# Minibinder designs against ribosomal silencing factor RsfS

The target is ribosomal silencing factor RsfS from Microthrix.

Target sequence: MTLETDELTNLDVDTVALARAASFAADAKDGAAIEVLDVSGVQVMCDVFVLVSGRTERQVKAIADEVEAVVRERTGRTPQSVEGRDSLRWVLLDYGDVIVHAFVEEDRGYYRLERLYGDVPRLQWQ

Starting binder: NSEAKALFKLLLAAGMVLGLRRELKSGPVDEEKRKFIQSVLQQAKQLLEEAKELAPDSDKILKALIDDVMAQVLELIKENQ

All structures and binding effects described here are computed predictions, not laboratory measurements.

## L11T

What does L11T, in the binder's first helix, do to the starting design? Predicted binding is reduced. Binder L11 sits against target F49, L51, W90 and H101, whereas the threonine design cannot be placed reliably. A smaller, more polar side chain probably suits this largely hydrophobic patch poorly.

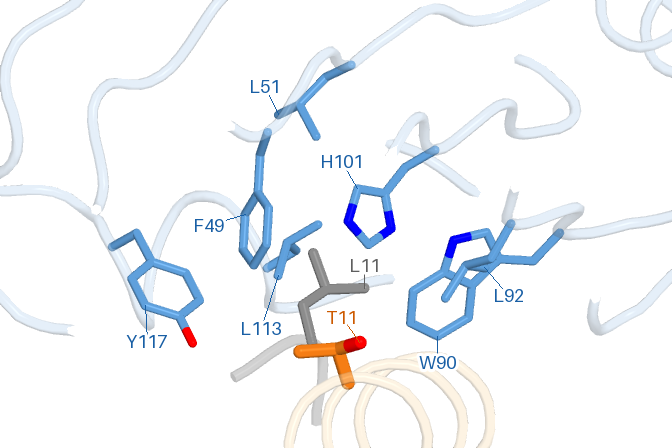
L11T among target F49, L51, W90 and H101, with the old side chain gray, the new one orange and target residues blue. These views use one predicted model apiece and draw its polar contacts as dashes; some don't hold up in repeat predictions, and the text doesn't count them.

## L10Y

How does L10Y, one position earlier, compare with the start? It is predicted to weaken binding. Binder L10 rests on target W90, and with tyrosine the binding mode becomes uncertain. The larger, stiffer side chain may fit less well beside the tryptophan.

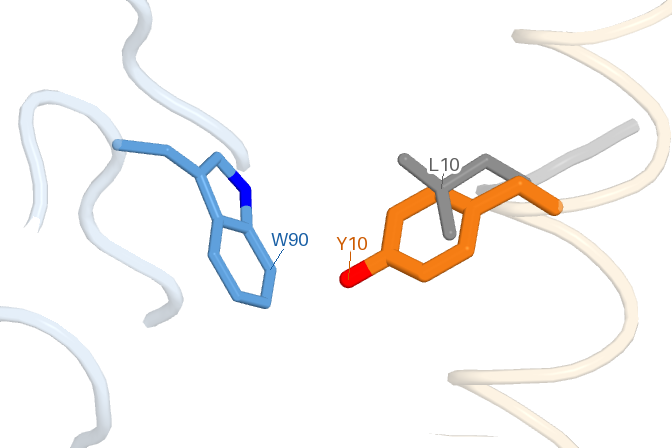
L10Y beside target W90.

## L7P and R22L

What happens when the first helix takes both L7P and R22L? The modelled interaction gets weaker. Binder L7 touches target F103, while binder R22 forms a salt bridge with target D94 and hydrogen bonds to the target backbone at M45 and G96. The edited binder has no dependable placement. Proline can disrupt a helix and leucine cannot make those polar bonds, so either could be responsible.

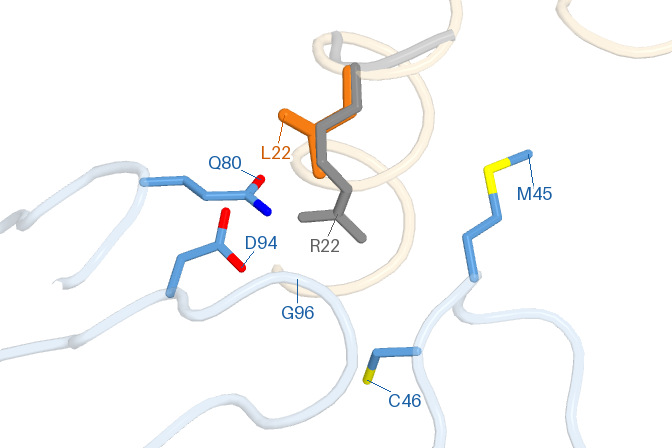
R22L laid onto the earlier pose, near target M45, D94 and G96.

## L7F

What does L7F do to the start? Predicted binding is greatly improved, and this design becomes the running best. Binder F7 keeps the contact with target F103 and adds target R108, while binder E3 gains target Y111. An aromatic ring plausibly covers this surface more fully than leucine.

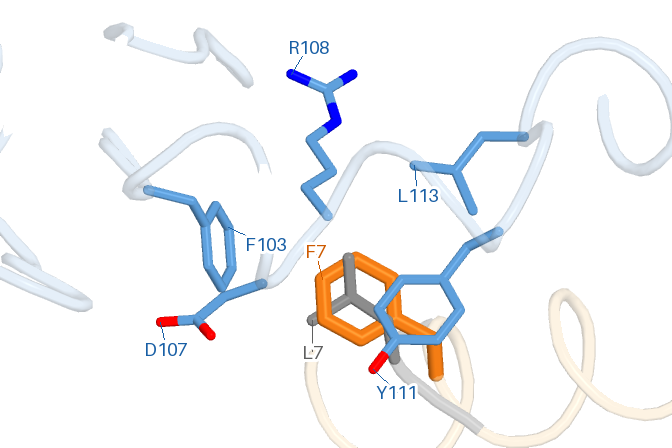
L7F with target F103, R108 and Y111.

## L18D

With F7 carried forward, how does L18D fare? The predicted effect is strongly negative. Binder L18, late in the first helix, contacts target E83, L92, D94 and I99, but the aspartate design finds no convincing pose. Its negative charge is probably repelled by the two acidic target residues.

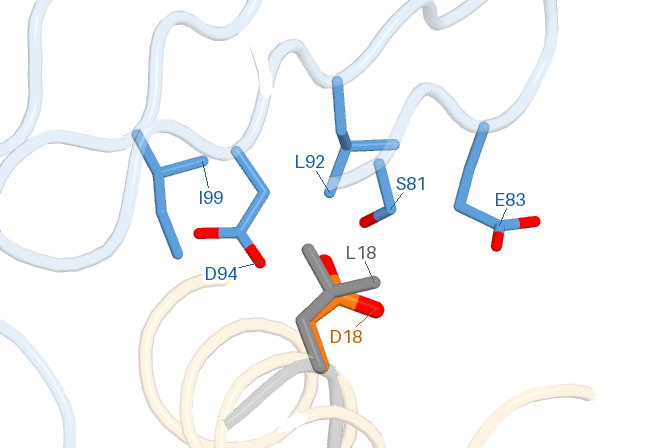
L18D laid onto the earlier pose, near target E83, L92, D94 and I99.

## L11R

What follows from L11R in the running best? This is expected to be a much weaker binder. The pose changes: binder R11 leaves the leucine's patch around target F49 and W90, forming a salt bridge with target D94 and hydrogen bonds to the target backbone at M45 and G96. These bonds apparently cannot repay the lost hydrophobic packing.

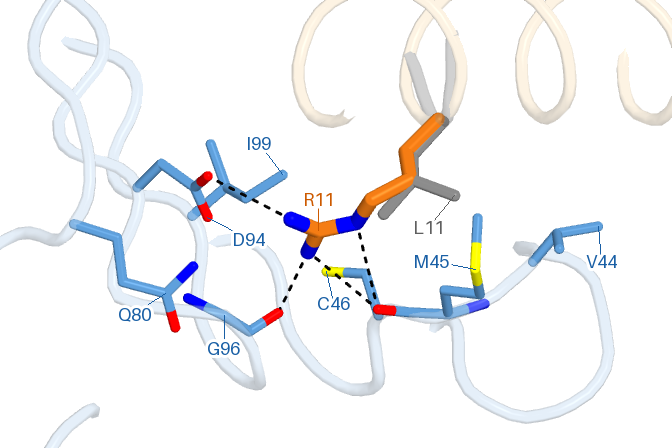
L11R near target M45, D94 and G96, with the old binder laid onto the new pose.

## A4I

How does A4I, early in the first helix, affect the design? Predicted binding is sharply reduced. Binder A4 lies against target Y111, and with isoleucine no trustworthy arrangement emerges. There may be too little room for a branched side chain.

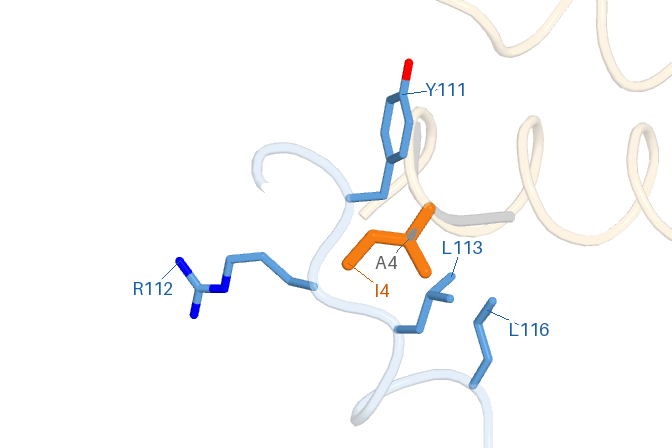
A4I laid onto the earlier pose, near target Y111, R112 and L116.

## N1S and L18A

What do N1S and L18A do together? They are predicted to strengthen binding, and both join F7 in the running best. At the binder's tip, N1 grazes target Y111 and R112, whereas S1 makes no lasting contact. Binder A18 keeps only target D94 of the leucine's partners. A small, uncharged residue may sit more easily by this acidic surface, though neither edit is tested alone.

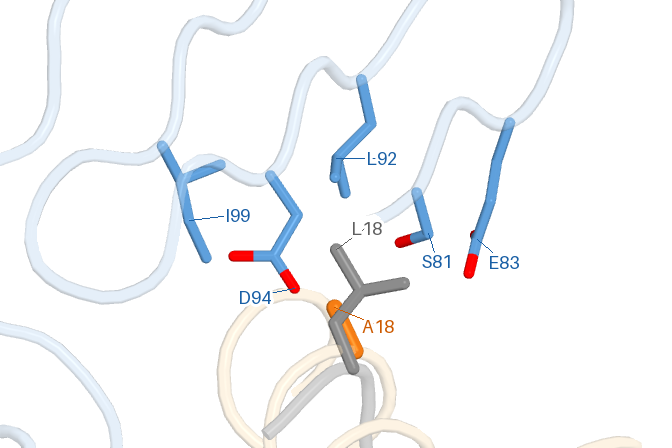
L18A with target E83, L92, D94 and I99.

## G19Y and R22N

How does the design respond to G19Y and R22N, near the first helix's end? The modelled interaction gets much weaker. Binder G19 only brushes target M45, and binder R22 pairs with target D94; after the edits, the pose is unresolved. Tyrosine may crowd the target loop, and neutral asparagine cannot keep the salt bridge, but their effects cannot be separated.

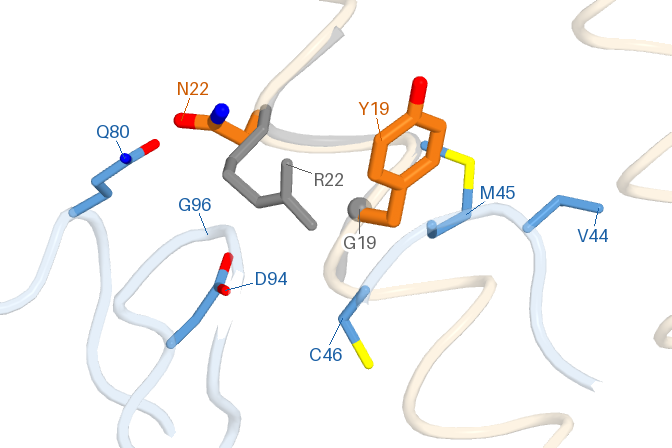
G19Y and R22N laid onto the earlier pose, near target M45, D94 and G96.

## L11W and Q72K

What about L11W with Q72K, in the third helix? The predicted effect is heavily negative. Binder L11 nestles among target F49, L51, W90, H101 and F103, while binder Q72 skims target E83. The new design cannot be positioned with confidence. Tryptophan may be too bulky for the leucine's place, although the lysine could also contribute.

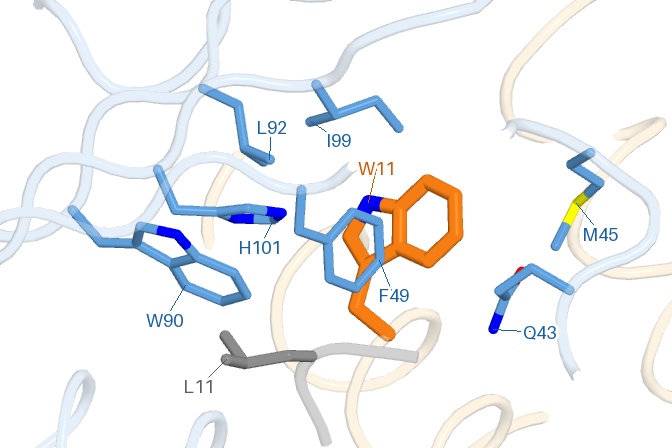
L11W with target F49, W90 and H101.

## F8L

What does F8L change in the first helix? Predicted binding is essentially unchanged, and the running best keeps F8. Binder F8 contacts target V39, F49, L116 and V120. Leucine retains L116 and V120, and binder A18 loses its contact with target D94. An aromatic ring therefore seems dispensable here.

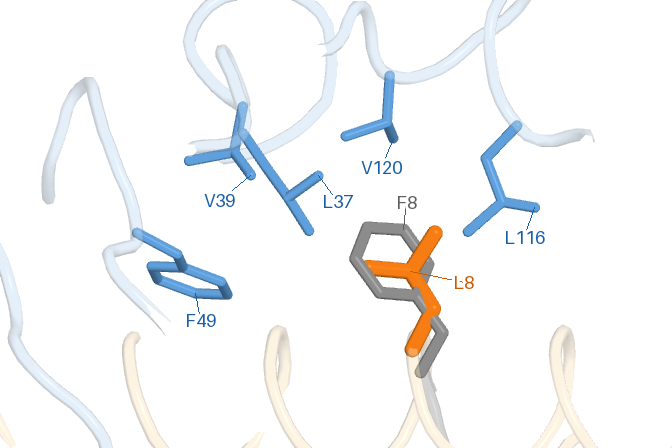
F8L with target V39, F49, L116 and V120.

## F8I

And how does F8I compare with the running best? It is predicted to weaken binding greatly. Binder I8 keeps target L116 and reaches Y117, but loses V39, F49 and V120. Since leucine is tolerated and equally large, shape is the likely cause: isoleucine branches next to the backbone.

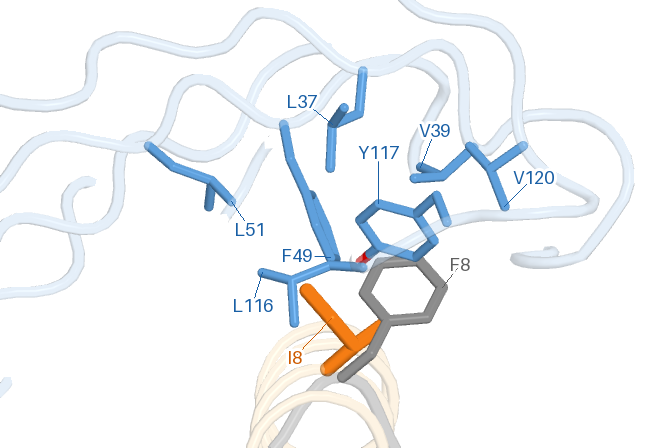
F8I with target F49, L116, Y117 and V120.

## L11S

What is the effect of L11S? The design is expected to be a far weaker binder. Binder L11 fills the patch around target F49, W90 and F103, whereas serine leaves the binder without a clear pose. As with threonine, a small polar group probably cannot supply the hydrophobic contact.

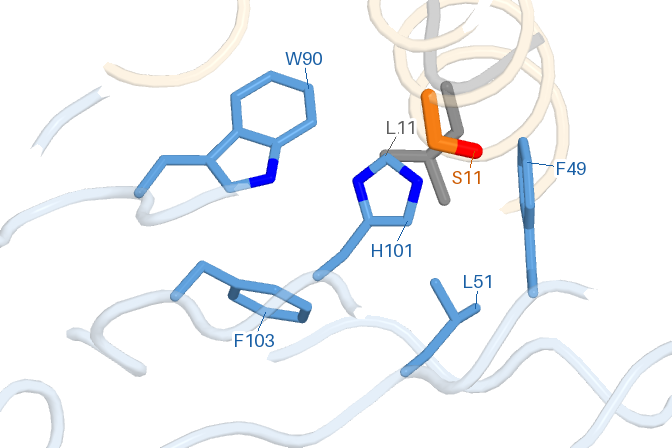
L11S among target F49, L51, W90, H101 and F103.

## L20V

How does L20V, late in the first helix, fare? The predicted effect is positive, and V20 is carried into the running best. Binder L20 leans on target M45, which valine scarcely reaches. The contacts do not explain the gain.

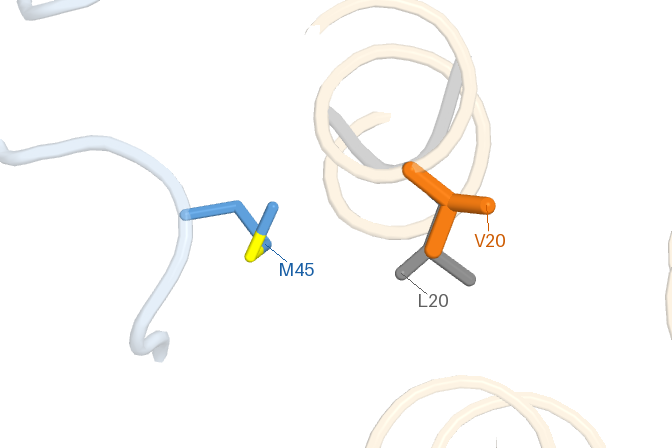
L20V beside target M45.

## A14M

What does A14M do midway along the first helix? Predicted binding is reduced. Binder A14 touches target W90, and methionine adds target L92 and H101. Elsewhere, binder D59 gains a hydrogen bond to target Y110, while binder A18 loses target D94. Despite the added contacts, the longer side chain may nudge the helix out of position.

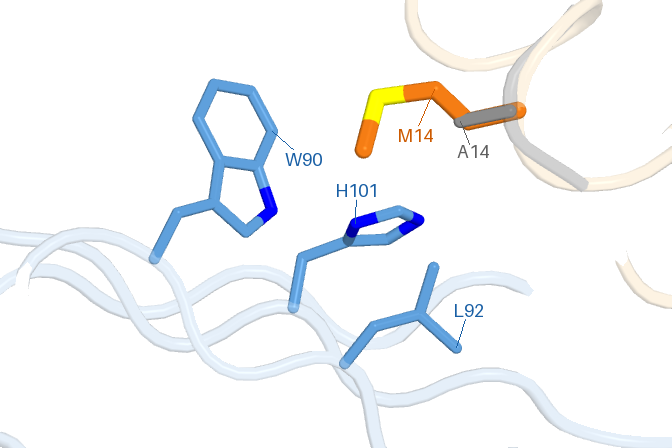
A14M with target W90, L92 and H101.

## L12D and D59M

What happens with L12D in the first helix and D59M in a binder loop? The modelled interaction gets weaker. Binder L12 contacts target V39, V42 and F49, with a backbone hydrogen bond to target Q43; binder D59 grazes target Y110 and Y111. In the altered pose, binder D12 forms a salt bridge with target R112 and binder M59 meets target E83. Charge at a hydrophobic site may drive the shift, but neither edit is isolated.

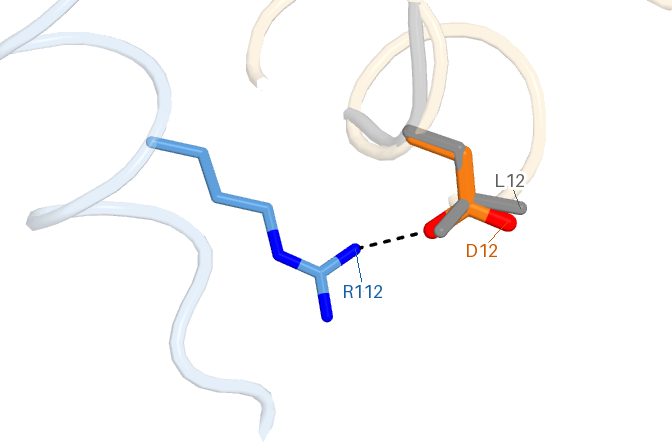
L12D near target R112, with the old binder laid onto the new pose.

## V40F

How does V40F, in the second helix, affect the running best? It is predicted to weaken binding substantially. Valine and phenylalanine both contact target V44 and M45, so the contacts alone offer no explanation. The ring may be too large to sit comfortably against this loop.

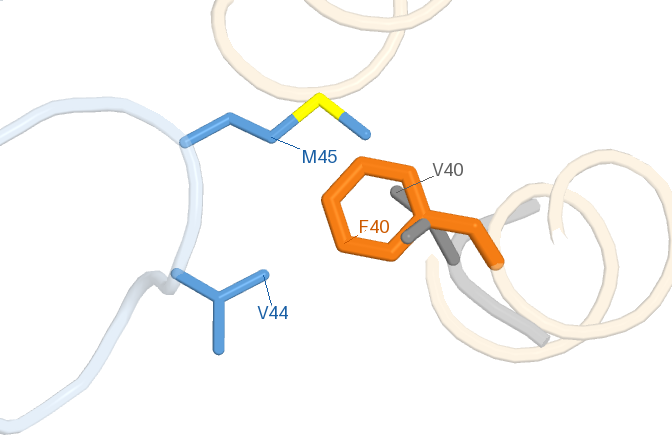
V40F beside target V44 and M45.

## What RsfS wants from a binder

The best design overall carries N1S, L7F, L18A and L20V, and its predicted binding is greatly improved over the start.

Final binder: SSEAKAFFKLLLAAGMVAGVRRELKSGPVDEEKRKFIQSVLQQAKQLLEEAKELAPDSDKILKALIDDVMAQVLELIKENQ

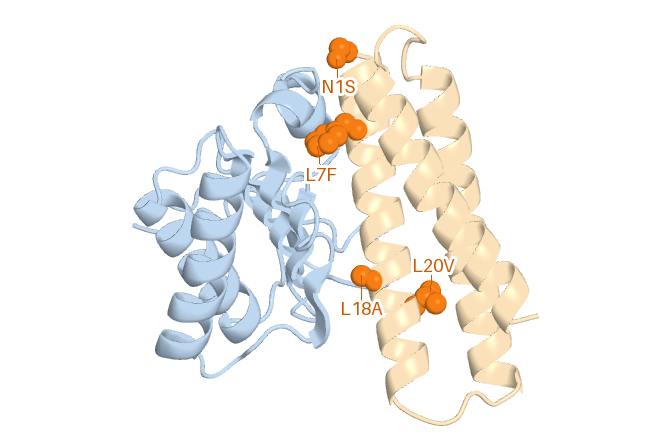
The final complex, with the target pale blue, the binder pale orange and side chains that differ from the start as orange spheres.

The predictions favor a first helix with a closely fitted hydrophobic face. At its center, binder L11 meets target F49, L51, W90, H101 and F103, and every design replacing it fares worse. Binder position 7 prefers phenylalanine against target F103, while position 8 accepts phenylalanine or leucine but not isoleucine. Leucine remains the favored choice at binder positions 10 and 12.

Around this core, the predictions favor compact binder residues: alanine at 14, valine at 20 and 40, and probably alanine at 18, with alanine also preferred at 4. Binder R22 supplies a salt bridge to target D94 and hydrogen bonds to the target backbone, and appears worth keeping, although it is only edited alongside other positions.

The predictions argue against polar or charged residues on the hydrophobic face, negative charge near target E83 and D94, and extra bulk where small residues already fit.